# Minibinder variants against an Actinomycetes response regulator

The target is a response regulator transcription factor from Actinomycetes.

Target sequence: MEPSRPRRVSLVDDATAVRAAAAALLPEGAVVSAHGCVEDLLDAAPAVPFVLLEVHLRNHRQPTALHGVAAVAALTAAGYDVCLYTREERPFVLASCLAAGARGVVSKSLPLPELPEALAALADGRLVAPAPVLEILGTLRERDHLTLLTDRQRHVLGGRARGLTYAQLARALFVSSSTLRGHWRQIVEAVGPHLPDASPGDIEHALGLRPGDLLDDQGQRTGWTRSRKRASAAGVPSSARASGSAR

Starting binder sequence: GSRRFIFIIDLRDGRLTITVRPEEGASDASREELVEALLSFADELKKEKSPEADAAAEALLHLAYLIRRRSRR

Predicted structure:
């Protein structure tokens, strides 16, 4: 009964070649089942303690699949021990997955000679994670929050990432510019040790909060409307607003 | 009675791997004893005030969190 017997796992990854490659790297018989999405795994309900999960699960064939933190949460709620085997590398996104219940992380960018040992460690129930991810997880814990930013802070961040000035945000949110500078200071304090001097857009990307990204949810919608002009080349839409002027 | 646990902490190229198991002769340790050992060692590591020790402490705290969550069965 030595650790040489593999722990039984199931895989979730939308790429068939990745599922086959991961199965080949683990001891024979360790992979009990493999699924293209979390929903299919939950329907099959395999009797395994462990799931190896890719969090980037949306594609043309499954554009609404559970992905990101929601995928981790669904599997942990179903009683599975979740370990990431993922192409995701952003430390804040990975820390949010750990906060949602994942035990560990192995990056798909790990050099191939190191991959079998790393996957075996995860399958054996050991904790494996990048140190920067654990440091950010500590920040989440010290703030007594499962997420790094509040809904209001995410709204302010989104507006700043779209190039709105404090004056434009103040009008849109019906608050003072002083209040907005306070919110921005709080955002910078929350991410600053890990993202010094980052632009609003860099912060939004790093946190996985861009529209459609792994931590985006319905509450993240900012209400901002792009100018009918080609705003992609300019930082600030100078003339465009949704019809809801000043509320 | 306190129980003793072996903590194996490997840091390679910024990747932390943690293994925790009871010392020989302490195989009947409870989940609560394991959580207490994890929390106690995490507190000791934080006293060193180094980035490496802080990361290890957070990993131990995360293990304790995961164990506690499962005890709700």
């Amino acid at each position: 009964m030595e650790p040489s017997r593999p722990r039984r796992v199931s895989l979730v990854d939308d790429a068939t070649a990745v599922r086959a490659a991961a199965a080949a790297l683990l001891p024979e018989g360790a992979v009990v089942s493999a699924h293209g999405c979390v929903e299919d795994l939950l329907d099959a309900a395999p009797a395994v303690p462990f799931v190896l999960l890719e969090v980037h699960l949306r594609n043309h064939r499954q554009p609404t699949a559970l992905h990101g933190v929601a995928a981790v949460a669904a599997l942990t709620a179903a009683g599975y021990d979740v370990c990431l085997y993922t192409r995701e590398e952003r430390p804040f996104v990975l820390a949010s997955c750990l906060a949602a219940g994942a035990r560990g992380v192995v990056s798909k960018s790990l050099p191939l000679p190191e991959l079998p040992e790393a996957l075996a460690a995860l399958a054996d129930g050991r904790l494996v994670a990048p140190a920067p991810v654990l440091e950010i997880l500590g920040t989440l814990r010290e703030r007594d929050h499962l997420t790094l930013l509040t809904d209001r802070q995410r709204h302010v961040l989104g507006g700043r990432a779209r190039g709105l000035t404090y004056a434009q945000l103040a009008r849109a949110l019906f608050v003072s510019s002083s209040t907005l500078r306070g919110h921005w200071r709080q955002i910078v304090e929350a991410v600053g040790p890990h993202l010094p001097d980052a632009s609003p857009g860099d912060i939004e990307h790093a946190l996985g909060l861009r529209p459609g990204d792994l931590l985006d949810d319905q509450g993240q919608r900012t209400g901002w409307t792009r100018s009918r002009k080609r705003a992609s080349a300019a930082g600030v839409p100078s003339s465009a607003r949704a019809s809801g002027s000043a509320r | 009675g306190s129980r003793r646990f072996i903590f194996i902490i490997d840091l390679r190229d910024g990747r932390l791997t943690i293994t925790v198991r009871p010392e020989e002769g302490a195989s009947d340790a409870s989940r609560e004893e394991l959580v207490e050992a994890l929390l106690s060692f995490a507190d000791e590591l934080k006293k060193e005030k180094s980035p490496e020790a802080d990361a290890a402490a957070e990993a131990l705290l995360h293990l304790a969190y995961l164990i506690r969550r499962r005890s709700r069965r």

All structures and binding changes described here are computational predictions, not laboratory measurements.

## P51R

Pro51, in the binder's second helix, only grazes target Glu135. Replacing it with arginine gives a large predicted gain, and this variant becomes the parent sequence. Arg51 forms a salt bridge with Glu135, and the binder settles into a somewhat different position. The charge pair probably helps, although removing a helical proline may also contribute.

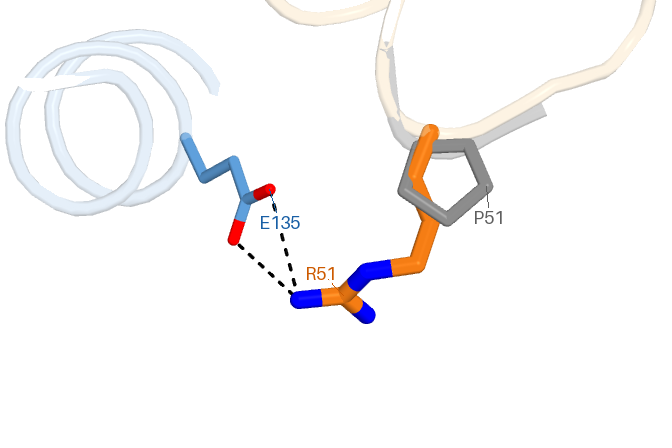
P51R beside target Glu135, with the old side chain in gray, the new one in orange and target residues in blue. Here and below, any dashes link polar atoms that lie close in one sampled model; a bond that most other predictions lack is treated as absent in the text.

## I18L, T19D and A55V

In the binder's second strand, Ile18 shares a backbone hydrogen bond with target Leu127, and Thr19 rests against target Arg126. Ala55, in the second helix, contacts target Ala131. The triple variant is predicted to bind better and becomes the parent sequence.

Leu18 keeps the backbone bond and adds packing against Leu127, Asp19 forms a salt bridge with Arg126, and Val55 extends its reach to target Leu134 and Glu135. Elsewhere, binder Tyr65 gains a hydrogen bond to the target backbone at Ala99, while binder His62 loses one at Leu98 and binder Leu63 draws away from Leu127. Fuller packing and charge complementarity are plausible causes, but no single mutation can be credited.

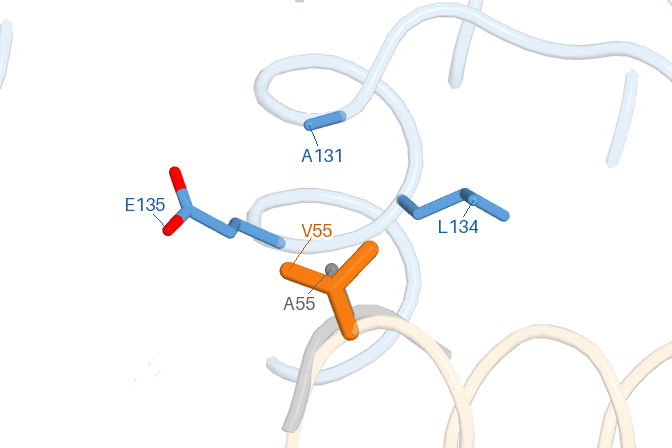
A55V with target Ala131, Leu134 and Glu135.

## L16F

Binder Leu16, in the second strand, pairs its backbone with target Ala129 and lies against target Leu134. Phenylalanine here is predicted to weaken binding, so the parent is retained. Both contacts persist, and binder His62 regains its bond to target Leu98. The contacts do not explain the loss, though leucine's shape may simply fit this site better.

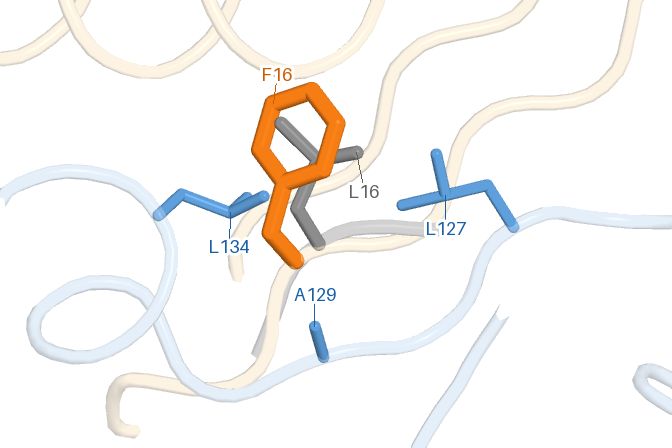
L16F with target Leu127, Ala129 and Leu134.

## D13R

Asp13, in the loop between the binder's strands, has no consistent contact with the target. With arginine, predicted affinity is essentially unchanged, and the mutation is not kept. Arg13 does form a salt bridge with target Glu114, but a pair on an exposed loop may barely repay the cost of shedding water and ordering the side chain.

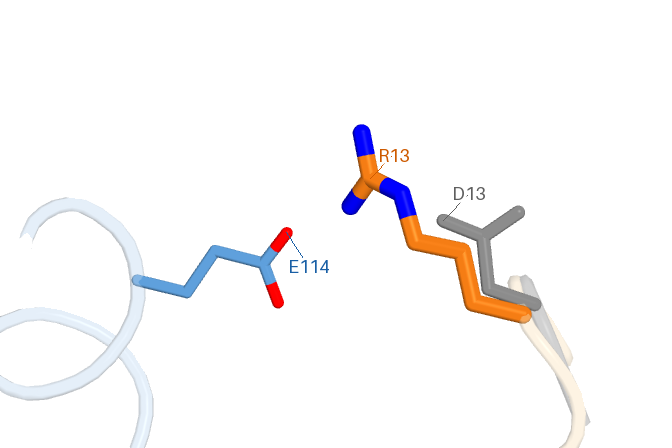
D13R with target Glu114.

## L16V, E33D and E58L

Binder Leu16 contacts target Ala129 and Leu134, while Glu33, in the first helix, is off the interface. Glu58, in the second helix, lies against target Gly138 and forms a salt bridge with Arg141, close to the like-charged Glu142. The combination ranks worse and is dropped.

Val16 keeps the old contacts, Asp33 makes none, and Leu58 trades the salt bridge for packing against Leu134 and Glu135. Binder Val55 and Ala59 lose contact with target Leu134 and Leu127, respectively. Disturbed hydrophobic packing may be responsible, but the mutations cannot be separated.

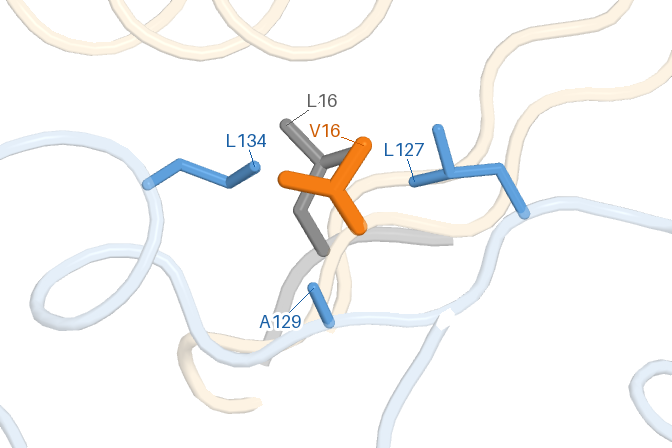
L16V with target Leu127, Ala129 and Leu134.

## G14Y, L18Q and D19K

Binder loop residue Gly14 shares a backbone hydrogen bond with target Ala131. Further along, Leu18 pairs with target Leu127 and Asp19 forms the salt bridge to target Arg126. Predicted affinity decreases sharply, and the parent stands. The binder cannot be placed reliably, so its new contacts are unknown. A bulky loop residue, a polar group beside Leu127 and a positive charge beside Arg126 could each interfere with strand pairing.

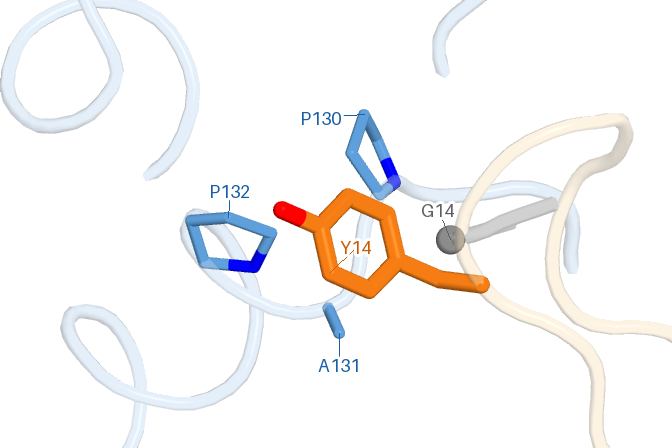
G14Y with target Pro130, Ala131 and Pro132.

## Y65D

Tyr65, in the binder's second helix, hydrogen-bonds to the backbone of target Ala99. The aspartate variant ranks about level with the parent and is not adopted. Asp65 gives up that bond and only brushes target Arg141, while binder Glu58 gains contact with target Leu137. The tyrosine's bond therefore appears dispensable.

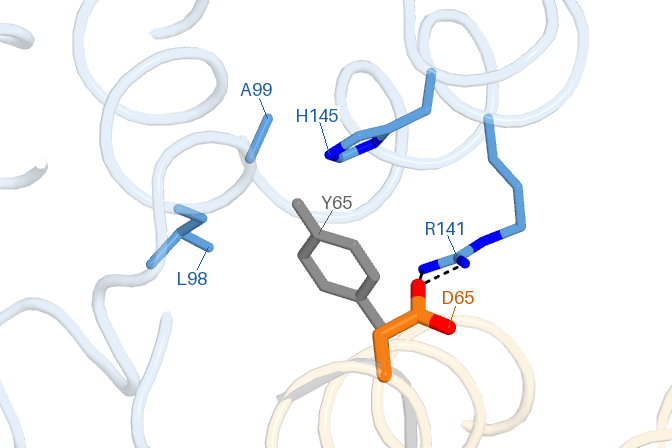
Y65D with target Leu98, Ala99, Arg141 and His145.

## H62W

His62, in the binder's second helix, sits among target Leu98, Leu127 and Leu137 and hydrogen-bonds to the backbone of Ala102. Tryptophan causes a large predicted loss and is rejected. Trp62 keeps these contacts, but binder Ala59 separates from Leu127, and the salt bridge from binder Asp19 to target Arg126 disappears. The site may be closely matched to histidine's shape, so that a larger ring displaces neighboring contacts.

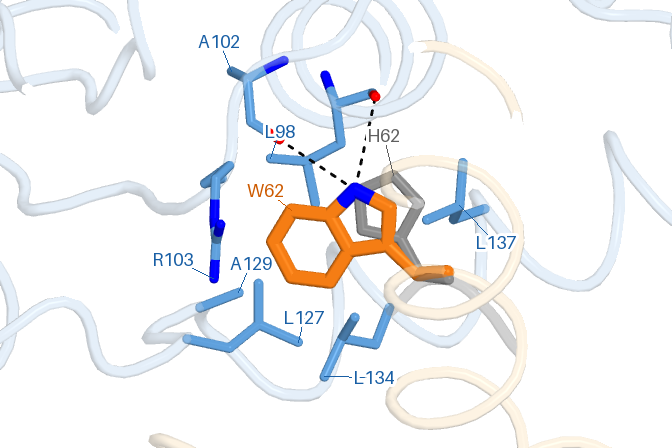
H62W with target Leu98, Ala102, Arg103, Leu127, Ala129, Leu134 and Leu137.

## T17D

Thr17, in the binder's second strand, rests against target Arg126. Aspartate leaves predicted binding about the same, and the parent is kept. The binder moves, and Asp17 takes over the salt bridge to Arg126 from Asp19. The second carboxylate thus seems to exchange one interaction for another without adding anything.

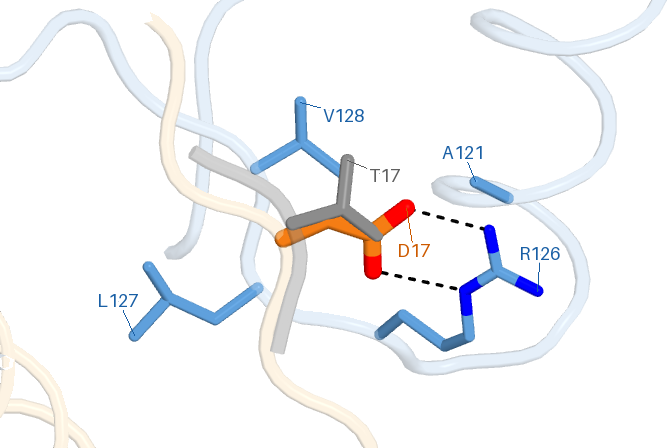
T17D with target Ala121, Arg126, Leu127 and Val128.

## D19K, H62L and Y65T

In the parent sequence, Asp19 pairs with target Arg126, His62 occupies the target's leucine-lined site while bonding to Ala102, and Tyr65 bonds to target Ala99. This variant is predicted to bind much worse and is discarded.

Lys19 finds a salt bridge with target Asp124 but brings a positive charge close to Arg126. Leu62 retains the hydrophobic contacts without the hydrogen bond, and Thr65 has no lasting partner. Because Y65D is tolerated, the changes at positions 19 and 62 are the likelier causes.

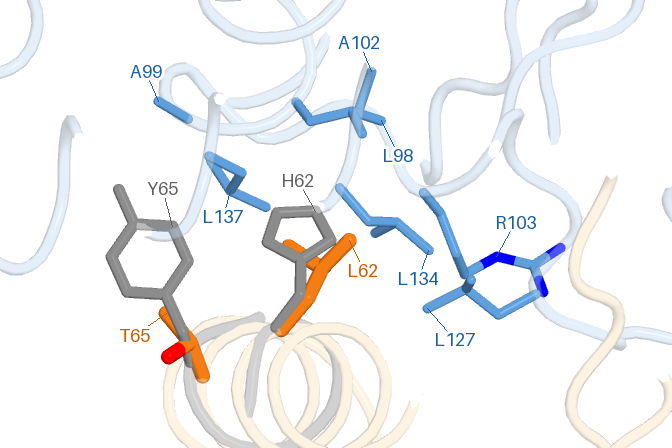
H62L and Y65T with target Leu98, Ala99, Ala102, Arg103, Leu127, Leu134 and Leu137.

## R15E, L16M and E58D

Binder Arg15, in the second strand, lies against target Val128. Leu16 contacts target Ala129 and Leu134, and Glu58 pairs with target Arg141. Together the mutations are predicted to weaken binding, and none is carried forward. Glu15 and Met16 preserve the old contacts, whereas the shorter Asp58 loses Arg141 and Gly138 and meets Leu134 instead. Either that rearrangement or a subtler misfit along the strand could account for the loss.

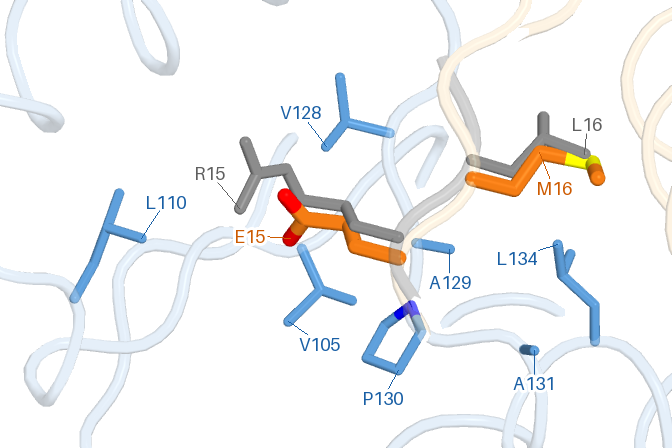
R15E and L16M with target Val105, Leu110, Val128, Ala129, Pro130, Ala131 and Leu134.

## G14D

Binder Gly14 engages target Ala131 through its backbone. Aspartate brings no appreciable predicted gain or loss, so the parent remains. The binder repositions, with Asp14 keeping the backbone bond and touching target Pro132. This loop position apparently does not require glycine.

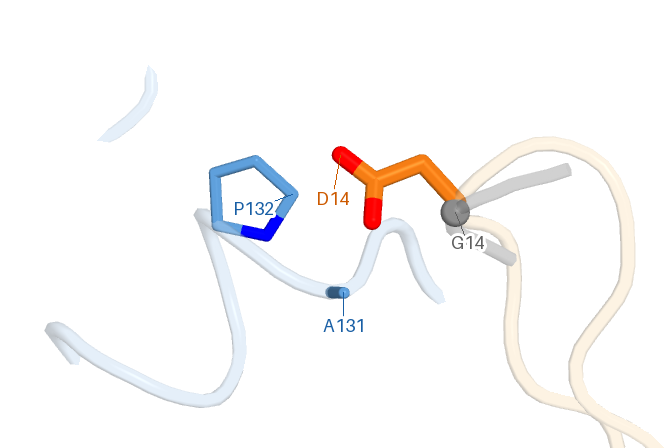
G14D with target Ala131 and Pro132.

## L11P, L61P and L63M

Leu11, in the binder's first strand, makes marginal contact with target Ala131. In the second helix, Leu61 leans on target Arg141 and Leu63 skims target Leu127. The variant ranks far worse and is set aside. No reliable binding arrangement emerges. Proline lacks a backbone amide hydrogen, so placing it in both a strand and a helix probably disrupts the binder's own fold.

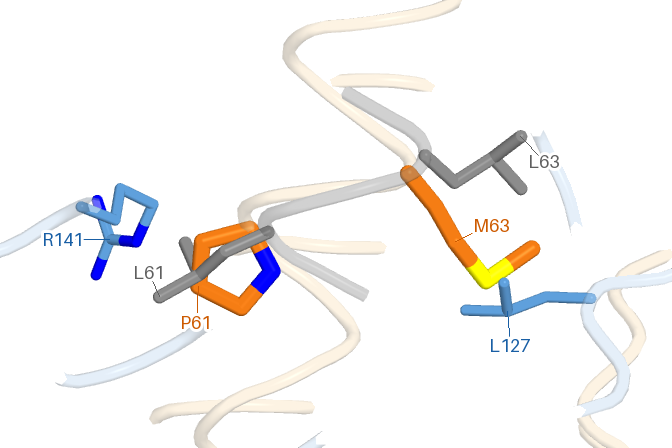
L61P and L63M with target Leu127 and Arg141.

## L11I

Binder Leu11 lies at the fringe of the interface, just reaching target Ala131. Predicted affinity holds steady with isoleucine, which is not retained. Ile11 has no persistent target contact, suggesting that this position contributes little directly.

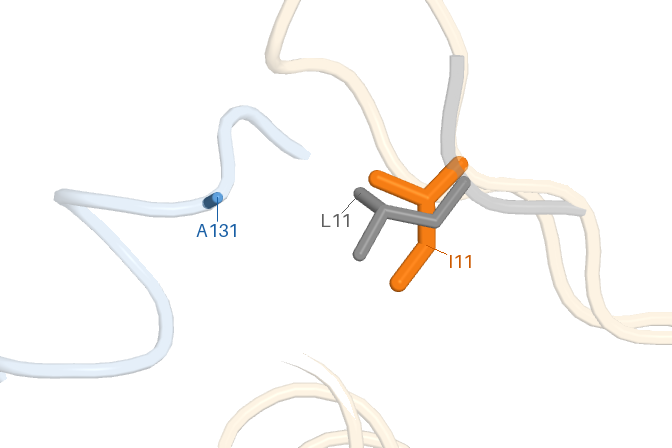
L11I with target Ala131.

## E58S, L61I and R69E

Along the binder's second helix, Glu58 and Leu61 both contact target Arg141, and Arg69 hydrogen-bonds to the backbone of target Ala100. The variant is predicted to bind about as well as the parent, which stays in place.

Ser58 hydrogen-bonds to the target backbone at Leu134 and Gly138, Ile61 scarcely reaches Arg141, and Glu69 has no regular partner. Binder His62 and Tyr65 now engage Arg141. These new contacts may offset the lost ones, implying that the Glu58 salt bridge is replaceable.

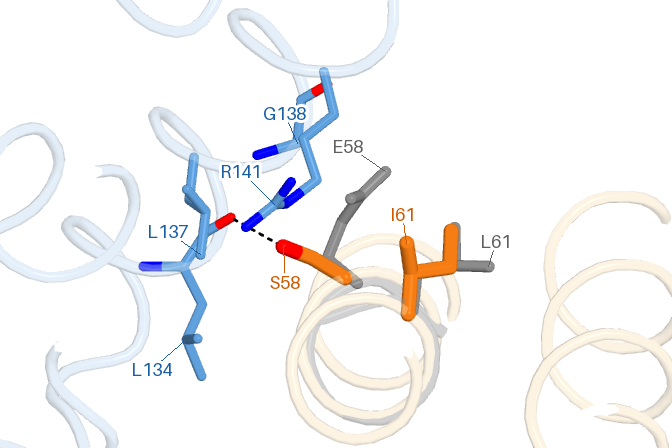
E58S and L61I with target Leu134, Leu137, Gly138 and Arg141.

## L11I, R15F and H62Q

Binder Leu11 grazes target Ala131, Arg15 contacts target Val128, and His62 sits among target Leu98, Leu127 and Leu137. The result is a large predicted loss, and the parent is kept.

Ile11 leaves the interface, and Phe15 moves to target Leu110, Ala129 and Pro130. Gln62 keeps histidine's contacts and adds hydrogen bonds to Leu98 and Arg141, while binder Ala59 parts from Leu127. Since L11I alone is neutral, position 15 or 62 is probably responsible. Ala59 loses this contact in every His62 variant, consistent with histidine supporting a close fit.

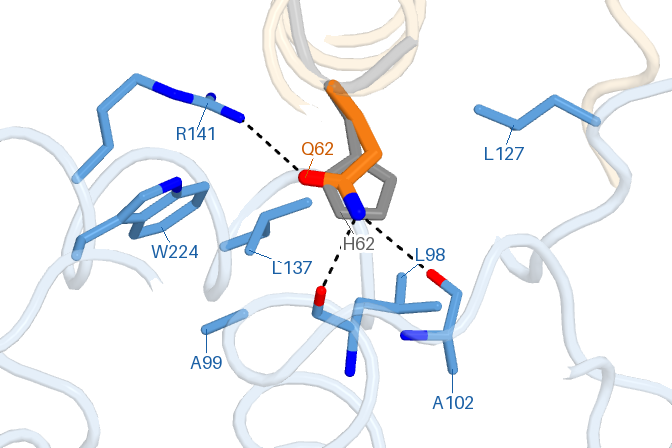
H62Q with target Leu98, Ala99, Ala102, Leu127, Leu137, Arg141 and Trp224.

## L18V

Binder Leu18 meets target Leu127 through both backbone and side chain. The valine variant ranks about the same and is not taken forward. Val18 keeps only the backbone bond, but binder Leu63 now contacts target Leu127 and Arg103, which may compensate for the smaller side chain.

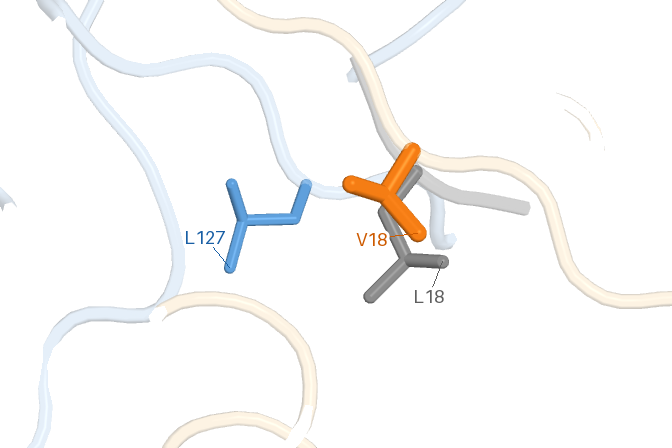
L18V with target Leu127.

## L16Y, R51E and V55A

Binder Leu16 and Val55 both contact target Leu134. Val55 also touches target Ala131 and Glu135, the salt-bridge partner of binder Arg51. Predicted affinity decreases steeply, and the variant is rejected.

Tyr16 keeps the old contacts and adds Ala131, but Glu51 loses the salt bridge and Ala55 only just reaches Leu134. The pairing of binder Asp19 with target Arg126 also breaks. Charge reversal near Glu135 is a likely contributor, though the altered packing may matter too.

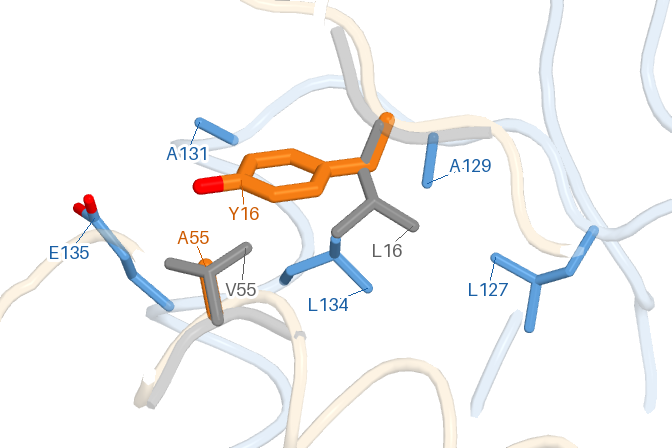
L16Y and V55A with target Leu127, Ala129, Ala131, Leu134 and Glu135.

## Final design and target preferences

The best design carries I18L, T19D, P51R and A55V. It is predicted to bind far better than the starting sequence, and its interface is modelled with confidence.

Final binder sequence: GSRRFIFIIDLRDGRLTLDVRPEEGASDASREELVEALLSFADELKKEKSREADVAAEALLHLAYLIRRRSRR

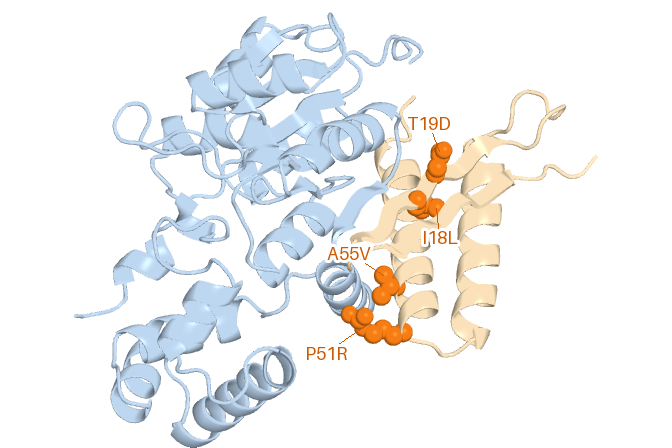
The final complex, with the target in pale blue, the binder in pale orange and side chains that differ from the start as orange spheres.

The predictions favor a binder that pairs its backbone with target Leu127, Ala129 and Ala131 through positions 18, 16 and 14, while a helix covers the adjoining leucine-rich surface. Leucine is preferred at binder position 16, and leucine or valine suits position 18. Histidine at 62 combines a compact ring among the target leucines with a hydrogen bond to Ala102. Every variant replacing Leu16 or His62 ranks worse, although only L16F and H62W isolate the effect.

Arginine at 51, facing target Glu135, gives the clearest predicted gain. Valine at 55 against target Leu134 and an acidic residue near target Arg126 also appear favorable, with less direct evidence. Binder positions 11, 13, 14, 17 and 65 tolerate the single substitutions tried, and extra salt bridges do not necessarily improve predicted binding.

The predictions argue against larger aromatic rings at 16 and 62. Less certainly, they also disfavor like charges facing target Arg126 or Glu135, and prolines within the binder's strands or helices.